# Reading a minibinder interface, mutant by mutant

The target, from an archaeal N-acetyltransferase domain-containing protein: MDIRDAIEDDAERLAALADGPPDVMRNLVHDRTVRVAEEDDSIVGFVSFDAERGTVHVTQLAGSSDACEELLTDPIEFARREHMTVELLLPEDESQVRTAVEAVGFTSTGNGPRFDGQETTRYRLEPERAEH

The starting binder, 69 residues long: GELDFASEEEGLAWAEEQAKNFPETAEWLDRLIDLARQFVEKGAAGTPAAIFLLATVFTYLQDEIEERQ

Computed backbone of the complex, before any changes:
């Protein structure tokens, strides 16, 4: 499994993973930091993340639990280097994504907002800080 | 406090109004809100991807509002 930067030609495959519109996924890739997990010429997951005011926000994460664990490496390592926390808000029904999020060391800090009855959970990770 | 919106469109309207109060982060925040609106307007409301974005925006705004209090 290899992690690489997304390219706009990935948009159709990202749309299948996110259950989203291909043109919106193309805009995501164009405008945001997006990494893909690749296995034998297949995209098996992706992550999007941004840093803002001391927090790395993971704004998209999709794929198998194994793919999501690998995809979380880059945002966590960035946060460790920059002395930031990592946060994400996970929709209730994303069990494979939740398994990966918890496996890499995120902890639930409470409920996020609800939309039309859809629950979300807030997760945070403070990467271990070596002595500085 | 948890936020509970009857629709994603109602939530987006709330977020657009609140973002005006945080000009230092407006560029980042407005771009996230715009992306979430694209999901909703293209018929992808209720998807995990749309909820993920909206929840991120709302939690950020809720934290910023609390810090001002």
């Amino acid at each position: 499994m290899d992690i690489r930067d997304a390219i706009e030609d990935d948009a159709e495959r990202l749309a299948a993973l996110a259950d989203g519109p291909p043109d919106v996924m193309r805009n995501l890739v164009h405008d945001r930091t997006v990494r893909v997990a690749e296995e034998d010429d297949s995209i098996v997951g992706f992550v999007s993340f941004d840093a803002e005011r001391g927090t790395v926000h993971v704004t998209q994460l999709a794929g198998s639990s194994d793919a999501c664990e690998e995809l979380l490496t880059d945002p966590i390592e960035f946060a460790r280097r920059e002395h930031m926390t990592v946060e994400l808000l996970l929709p209730e029904d994303e069990s494979q994504v939740r398994t990966a999020v918890e496996a890499v060391g995120f902890t639930s800090t409470g409920n996020g907002p609800r939309f039309d009855g859809q629950e979300t959970t807030r997760y945070r990770l403070e990467p271990e800080r070596a002595e500085h | 406090g948890e936020l509970d919106f009857a629709s994603e469109e109602e939530g987006l309207a709330w977020a657009e109004e609140q973002a005006k109060n945080f000009p230092e982060t407006a560029e980042w925040l407005d771009r996230l809100i715009d992306l979430a609106r694209q999901f909703v307007e293209k018929g992808a409301a209720g998807t995990p991807a749309a909820i993920f974005l909206l929840a991120t925006v709302f939690t950020y705004l809720q934290d910023e509002i609390e810090e001002r209090q």

The binder's opening loop makes backbone hydrogen bonds with target R114 and D116. Its helix 2 lies along target V24 and L28 and reaches the acidic target residues D50 and E52, while its helix 3 crosses the target's strands around T59, L89 and F115.

All structures and outcomes here are computed, and none has been confirmed by experiment. Each mutant is compared with the template, the best design so far. Target residues are labelled as such; all others are the binder's.

## The helices and the patch around target F115

Problem: W28 rests on target D50, E52 and H57, and I51 on target P91 and F115. If we swap in W28Y and I51Y, is the binder predicted to hold on any differently?

Solution: Yes, it loses hold in the model, so the template stays. Y28 lacks the contact with target H57, while Y51 adds target Q118. A smaller ring at 28 or crowding at 51 could be responsible.

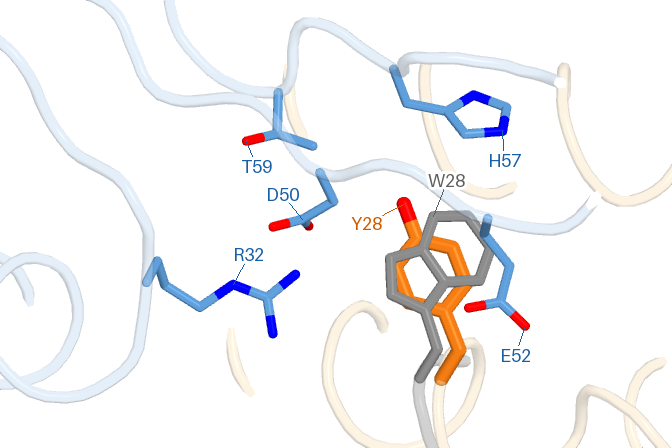
W28Y, with the old side chain gray, the new one orange, and target residues including D50, E52 and H57 blue. Only one of the repeated predictions is pictured each time, with dashes for its possible hydrogen bonds; some don't hold up in repeat predictions, and the text doesn't count them.

Problem: In helix 3, L54 touches target F115 and E67 grazes target R53. Do L54F and E67D make the modelled binder stickier?

Solution: No, it is predicted to be about equally sticky, and neither is kept. F54 still meets target F115, and D67 has no steady partner. Leucine apparently supplies enough nonpolar surface already.

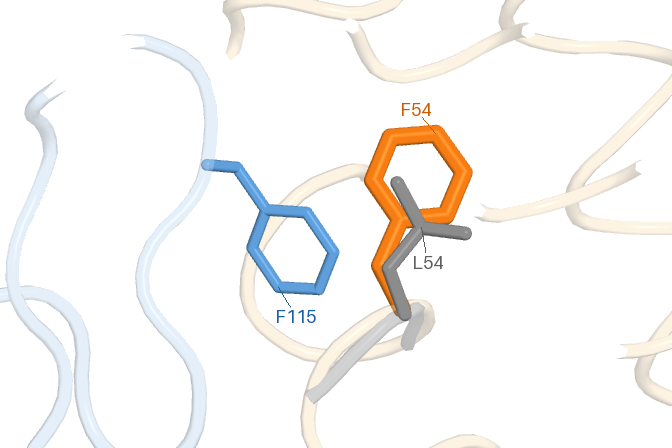
L54F beside target F115.

Problem: I51 sits against target P91 and F115, and A55 against target L89, P113 and T120. Any predicted binding penalty from I51D with A55M?

Solution: Yes, a penalty. D51 loses target P91, while M55 gives up target P113 and reaches target L90, P91 and F115. A charge in a nonpolar patch may be costly, as may extra bulk where alanine fits.

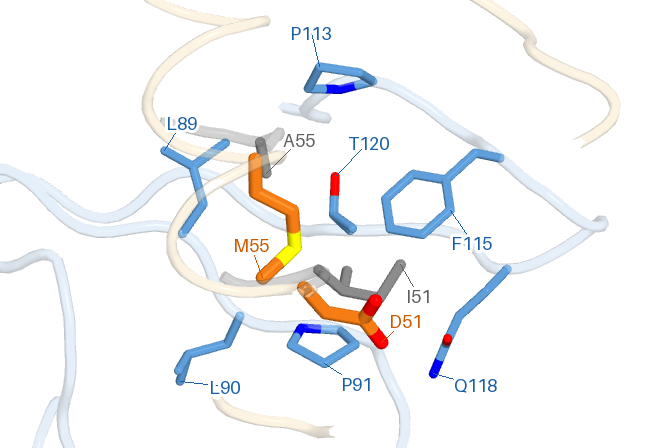
A55M and I51D among target L89, P91, F115 and T120.

Problem: E8, in helix 1, leans on target F115. How would E8F change the binder's engagement?

Solution: It leaves predicted engagement about unchanged and is set aside. F8 only brushes target F115, so the two rings probably gain little from each other.

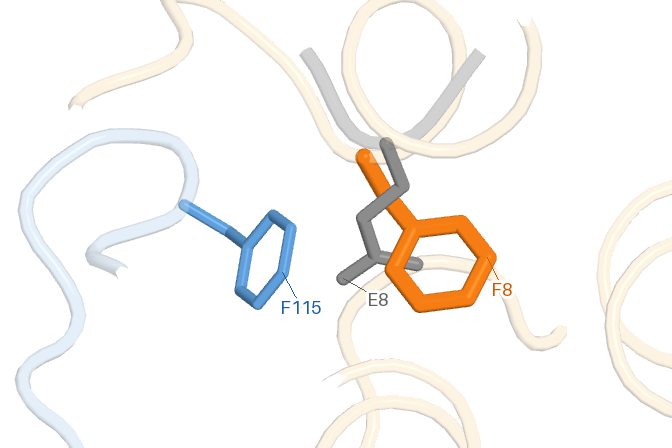
E8F near target F115.

## Over the strands bearing target D50 and T59

Problem: Loop residue E2 has no steady partner, while F52 in helix 3 presses on target V58 through L61, L88 and P91. With E2P and F52A, does the predicted hold differ?

Solution: Yes, the modelled binder holds on better and becomes the template. P2 skims target P113, and A52 only lightly meets target T59, Q60, L89 and P91. Removing a bulky ring may let the helix settle, or proline may steady the loop; the pair cannot tell us which.

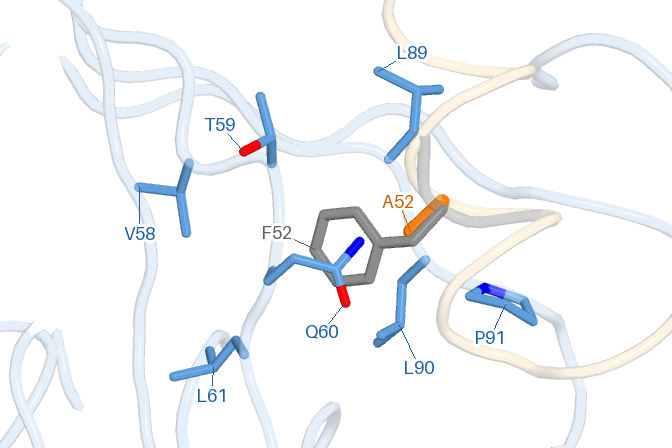
F52A facing target T59, Q60, L89 and P91.

Problem: L32 in helix 2 touches target R32 and T59, and E64 in helix 3 forms a salt bridge with target R53. Do L32Y and E64D make the binder stickier?

Solution: No, it is predicted to be less sticky. Y32 adds a hydrogen bond to target D50 and D64 keeps the bridge, so their own contacts do not explain the loss. Repulsion may contribute, as R31 now nears target R32 and R68 nears target R53.

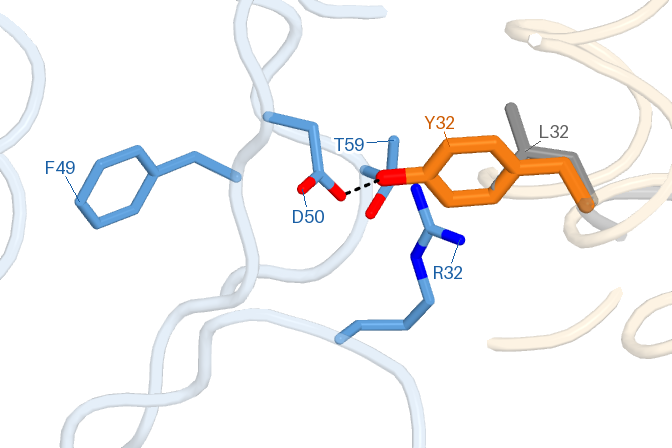
L32Y with target R32, D50 and T59.

Problem: W28 spans target D50, E52 and H57. Any binding penalty from W28H alone?

Solution: Yes, a predicted penalty. H28 retains only target E52. Its smaller, more polar ring probably covers too little of this surface.

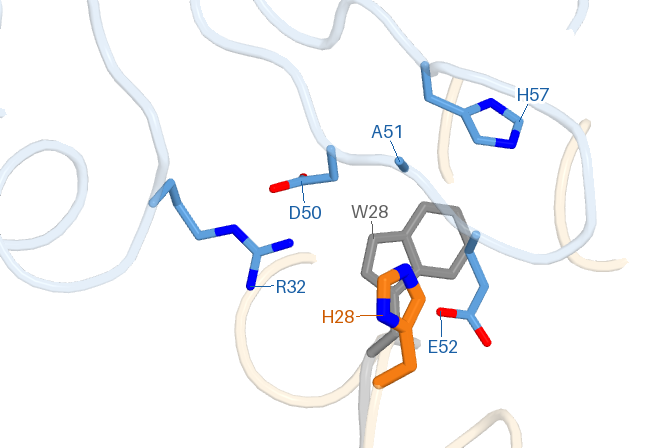
W28H beside target D50, E52 and H57.

## The loops and the flanks of the site

Problem: E8 contacts target F115, and F39 in helix 2 covers target P21, V24 and M25. How would E8M with F39V change engagement?

Solution: The pair weakens computed engagement. M8 still meets target F115, but V39 reaches only target V24. Since position 8 tolerates phenylalanine, lost nonpolar coverage at 39 is the likelier cause, though it is not tested alone.

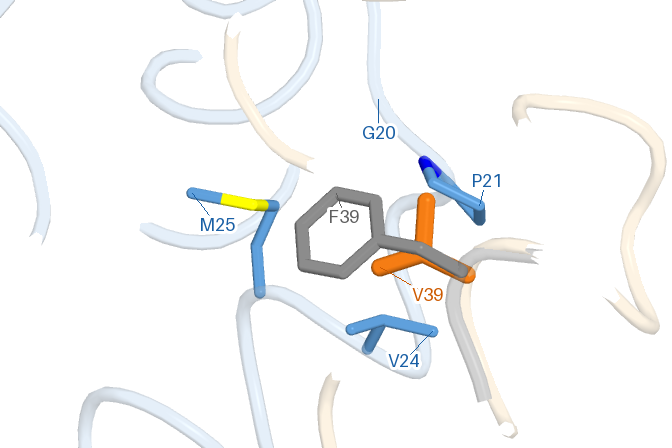
F39V opposite target P21, V24 and M25.

Problem: T25, in the loop before helix 2, lies against target R53. If we swap in T25H, does the binder hold on any differently?

Solution: Yes, it is predicted to hold on better, and this mutant is the new template. H25 keeps target R53 and adds a hydrogen bond to target E52, while R31 gains a salt bridge with target D31. Histidine plausibly helps by offering both a flat face and a hydrogen bond donor.

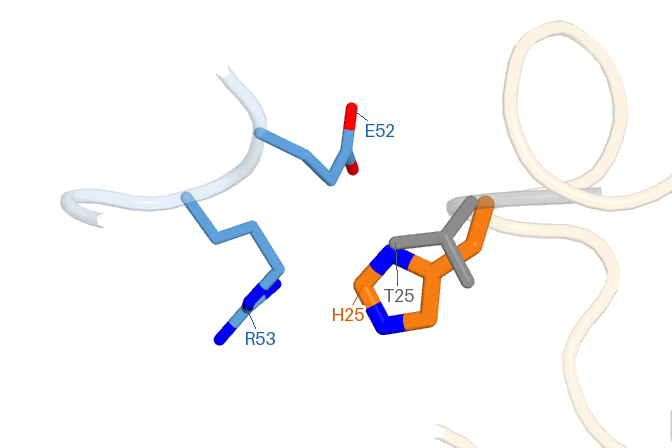
T25H next to target E52 and R53.

Problem: F5 touches target F115 and bonds through its backbone to target R114 and D116. D63 pairs with target R122, close to the like charge of target E87. Any binding penalty from F5W with D63P?

Solution: Yes, the model gives a penalty. W5 preserves the loop's contacts, but P63 has no lasting partner. Losing the salt bridge and putting proline into helix 3 are plausible causes, although W5 cannot be cleared.

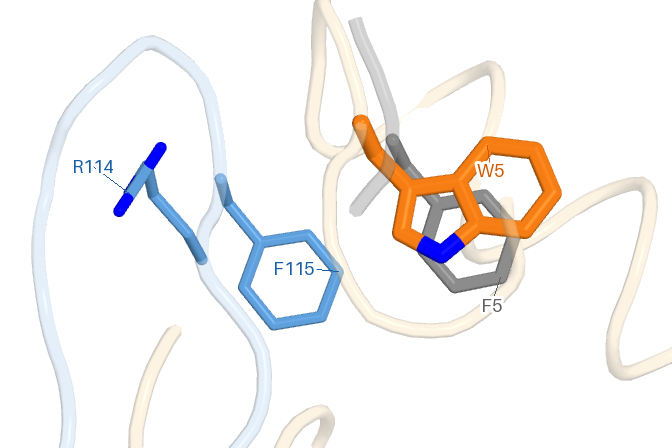
F5W alongside target R114 and F115.

Problem: L32 now only grazes target R32 and T59. Does L32K make the binder stickier?

Solution: No, it is about equally sticky in the prediction, and leucine stays. K32 forms a salt bridge with target D50, while W28 stops resting on that residue. The gain and loss may cancel.

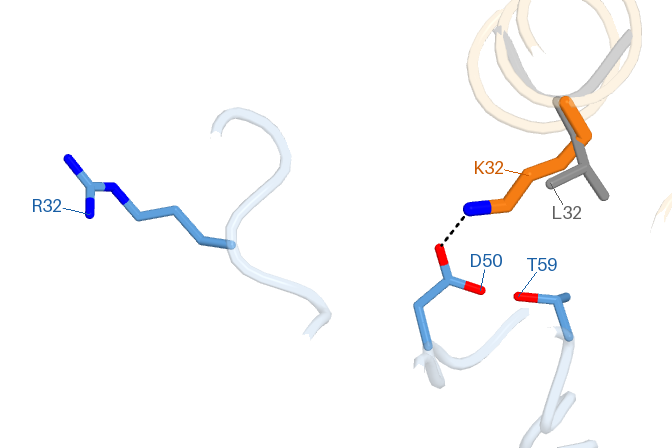
L32K near target R32, D50 and T59.

Problem: L3 and F5 make the opening loop's backbone bonds to target R114 and D116, and F5 also touches target F115. How would L3K with F5I change engagement?

Solution: Predicted engagement is essentially unchanged, so the template stands. K3 and I5 keep all those contacts. Backbone hydrogen bonds need no particular side chain, which likely explains the tolerance.

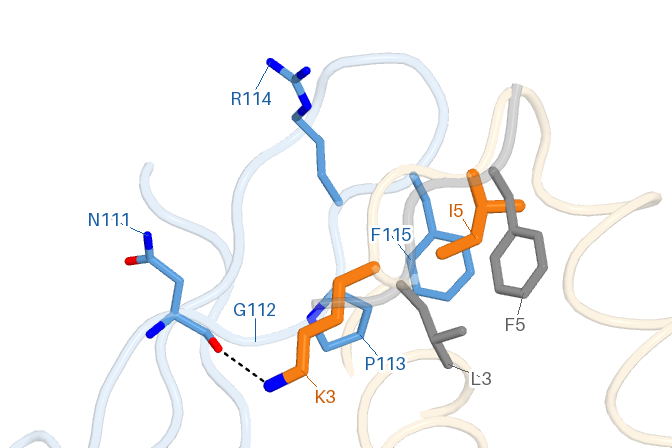
F5I and L3K along target P113, R114 and F115.

## Along helices 2 and 3

Problem: In helix 3, Y60 rests on target E52, and E64 currently has no steady partner. With Y60F and E64R, does the binder hold on differently?

Solution: Yes, its predicted hold improves, and both replacements join the template. F60 contacts target E52 and R53, and R64 also lies against target R53 despite their like charges. Added packing may outweigh the repulsion, but neither replacement can be credited alone.

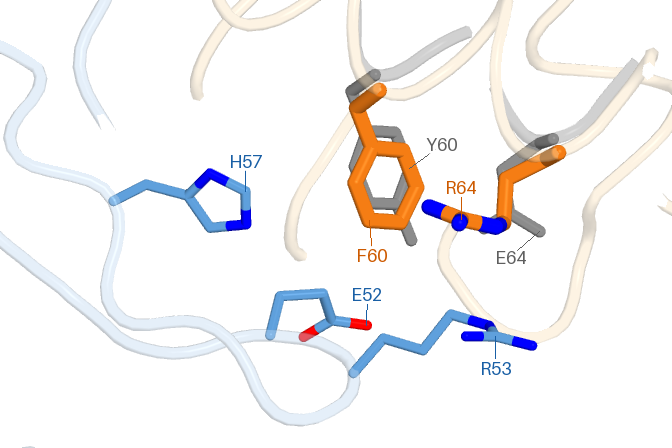
Y60F and E64R around target E52, R53 and H57.

Problem: E8 meets target F115, and L35 in helix 2 meets target L28. Do E8F and L35F make the binder stickier?

Solution: Yes, stickier by prediction, and both are carried forward. F8 just brushes target F115, while F35 spreads over target N27, L28, D31 and R32. G46 also gains a backbone hydrogen bond to target Q118. Broader contact may help, though the benefit could depend on the combination.

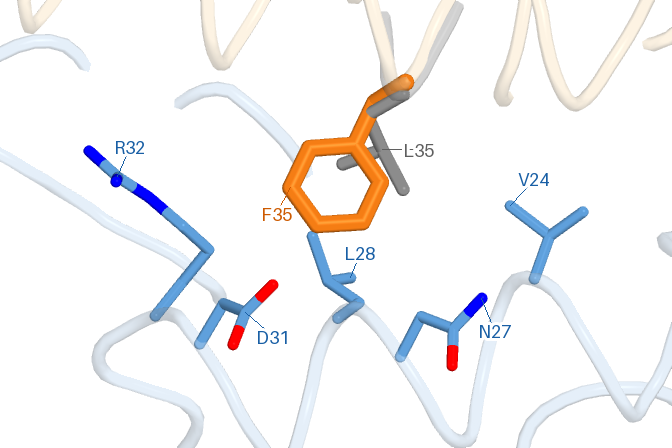
L35F against target N27, L28, D31 and R32.

Problem: L53 skims target T59 and Q60, and F58 sits on target P113. Any predicted binding penalty from L53A with F58Y?

Solution: None, and no bonus either, so neither is kept. A53 and Y58 have the same partners as their predecessors. The leucine's bulk and the added hydroxyl both seem to matter little.

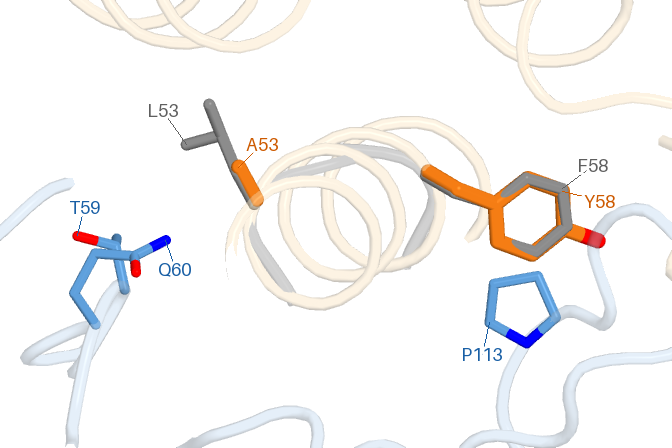
L53A and F58Y with target T59, Q60 and P113.

Problem: L3 bonds through its backbone to target R114, and F35 covers target N27, L28, D31 and R32. How would L3F with F35L change engagement?

Solution: Computed engagement stays about level, and the template is retained. F3 keeps the backbone bond, and L35 touches target V24 and L28. The ring at 35 therefore seems dispensable here, unless F3 compensates for it.

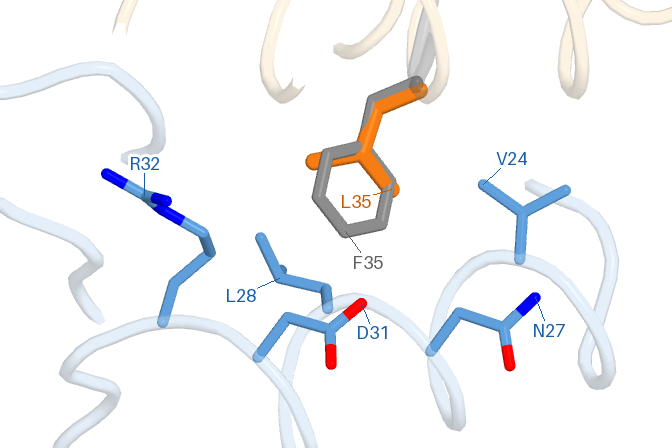
F35L beside target V24, N27, L28, D31 and R32.

Problem: W28 lies on target D50, E52 and H57. K42 touches target P21 and forms a salt bridge with target D23. If we swap in W28F and K42E, does the predicted hold change?

Solution: Not really, and neither is adopted. F28 keeps target E52 and H57, while E42 touches target P21 and V24 near the like charge of target D23. Unlike Y28 and H28, F28 preserves the contact with target H57, which may be what counts. A new bridge from R31 to target D50 could also offset losses.

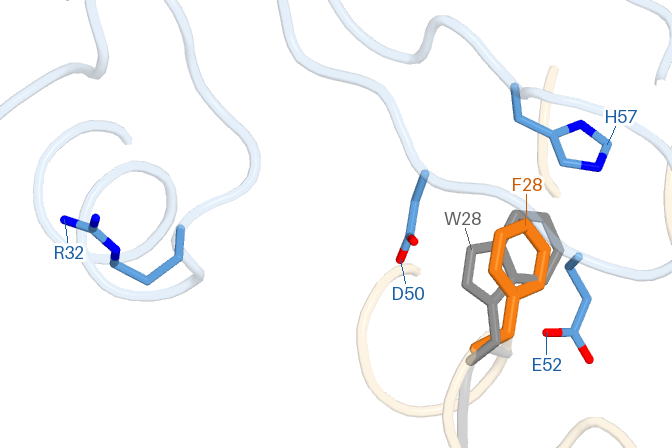
W28F facing target D50, E52 and H57.

## Helix 3 near target E94 and P113

Problem: P48 rests on target E94, and F58 on target P113. Do P48A and F58V make the binder stickier?

Solution: No, it is expected to be about equally sticky, so the template stays. A48 keeps target E94, and V58 meets target P113 and F115. Smaller nonpolar side chains appear sufficient.

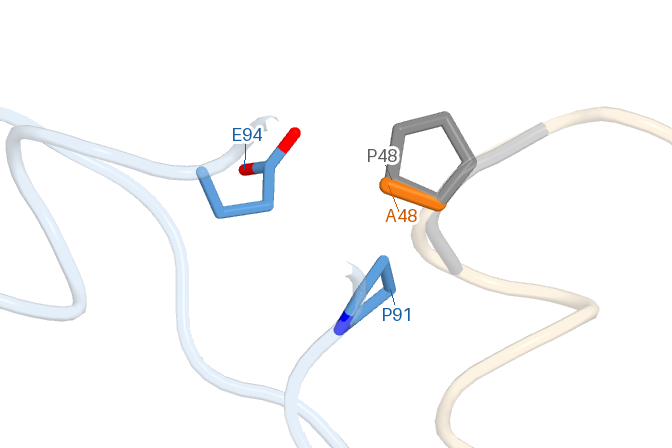
P48A near target P91 and E94.

Problem: Starting again from P48 on target E94 and F58 on target P113, is there any binding penalty from P48V with F58L?

Solution: None is predicted, and no bonus either, so neither is kept. Both hold their old partners, with V48 adding target P91 and L58 adding target F115. Extra contact at these apparently permissive positions seems to buy little.

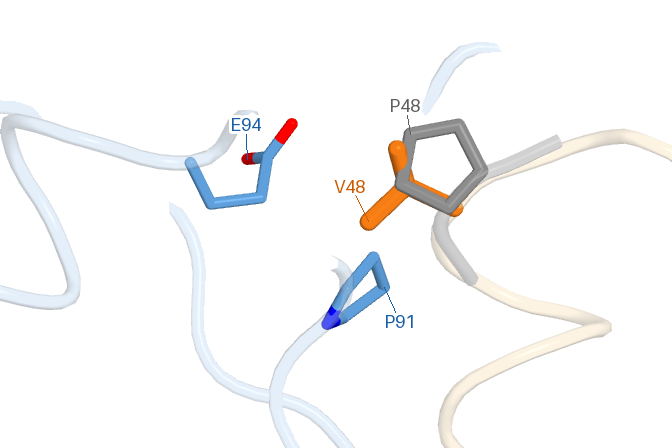
P48V beside target P91 and E94.

## The whole interface

The best design carries E2P, E8F, T25H, L35F, F52A, Y60F and E64R. It ranks far above the start in predicted binding, and its interface is modelled with confidence.

Its sequence: GPLDFASFEEGLAWAEEQAKNFPEHAEWLDRLIDFARQFVEKGAAGTPAAIALLATVFTFLQDRIEERQ

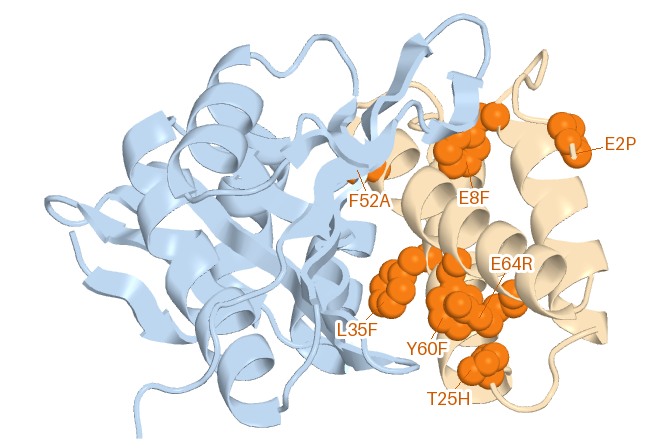
The final complex, with the target pale blue, the binder pale orange and side chains that differ from the start as orange spheres.

The predictions favor an opening loop whose backbone at positions 3 and 5 pairs with target R114 and D116, with some freedom in the side chains. Near target E52, R53 and H57, they favor histidine at 25, the only gain traced to a single replacement, and a hydrophobic ring at 28. F60 with R64 also suits this patch. Helix 2 does well with leucine or phenylalanine at 35 and a large nonpolar residue at 39, over target P21 and V24.

Across the target's strands, the favored designs have nonpolar I51, small residues at 52 and 55, and D63 paired with target R122. Positions 48, 53, 54 and 58 accept the alternatives tried.

The predictions argue against histidine at 28. Less certainly, because these come in pairs, they disfavor tyrosine at 28, 32 or 51, aspartate at 51 or 64, valine at 39, methionine at 55 and proline at 63. An added contact or salt bridge does not by itself promise better predicted binding.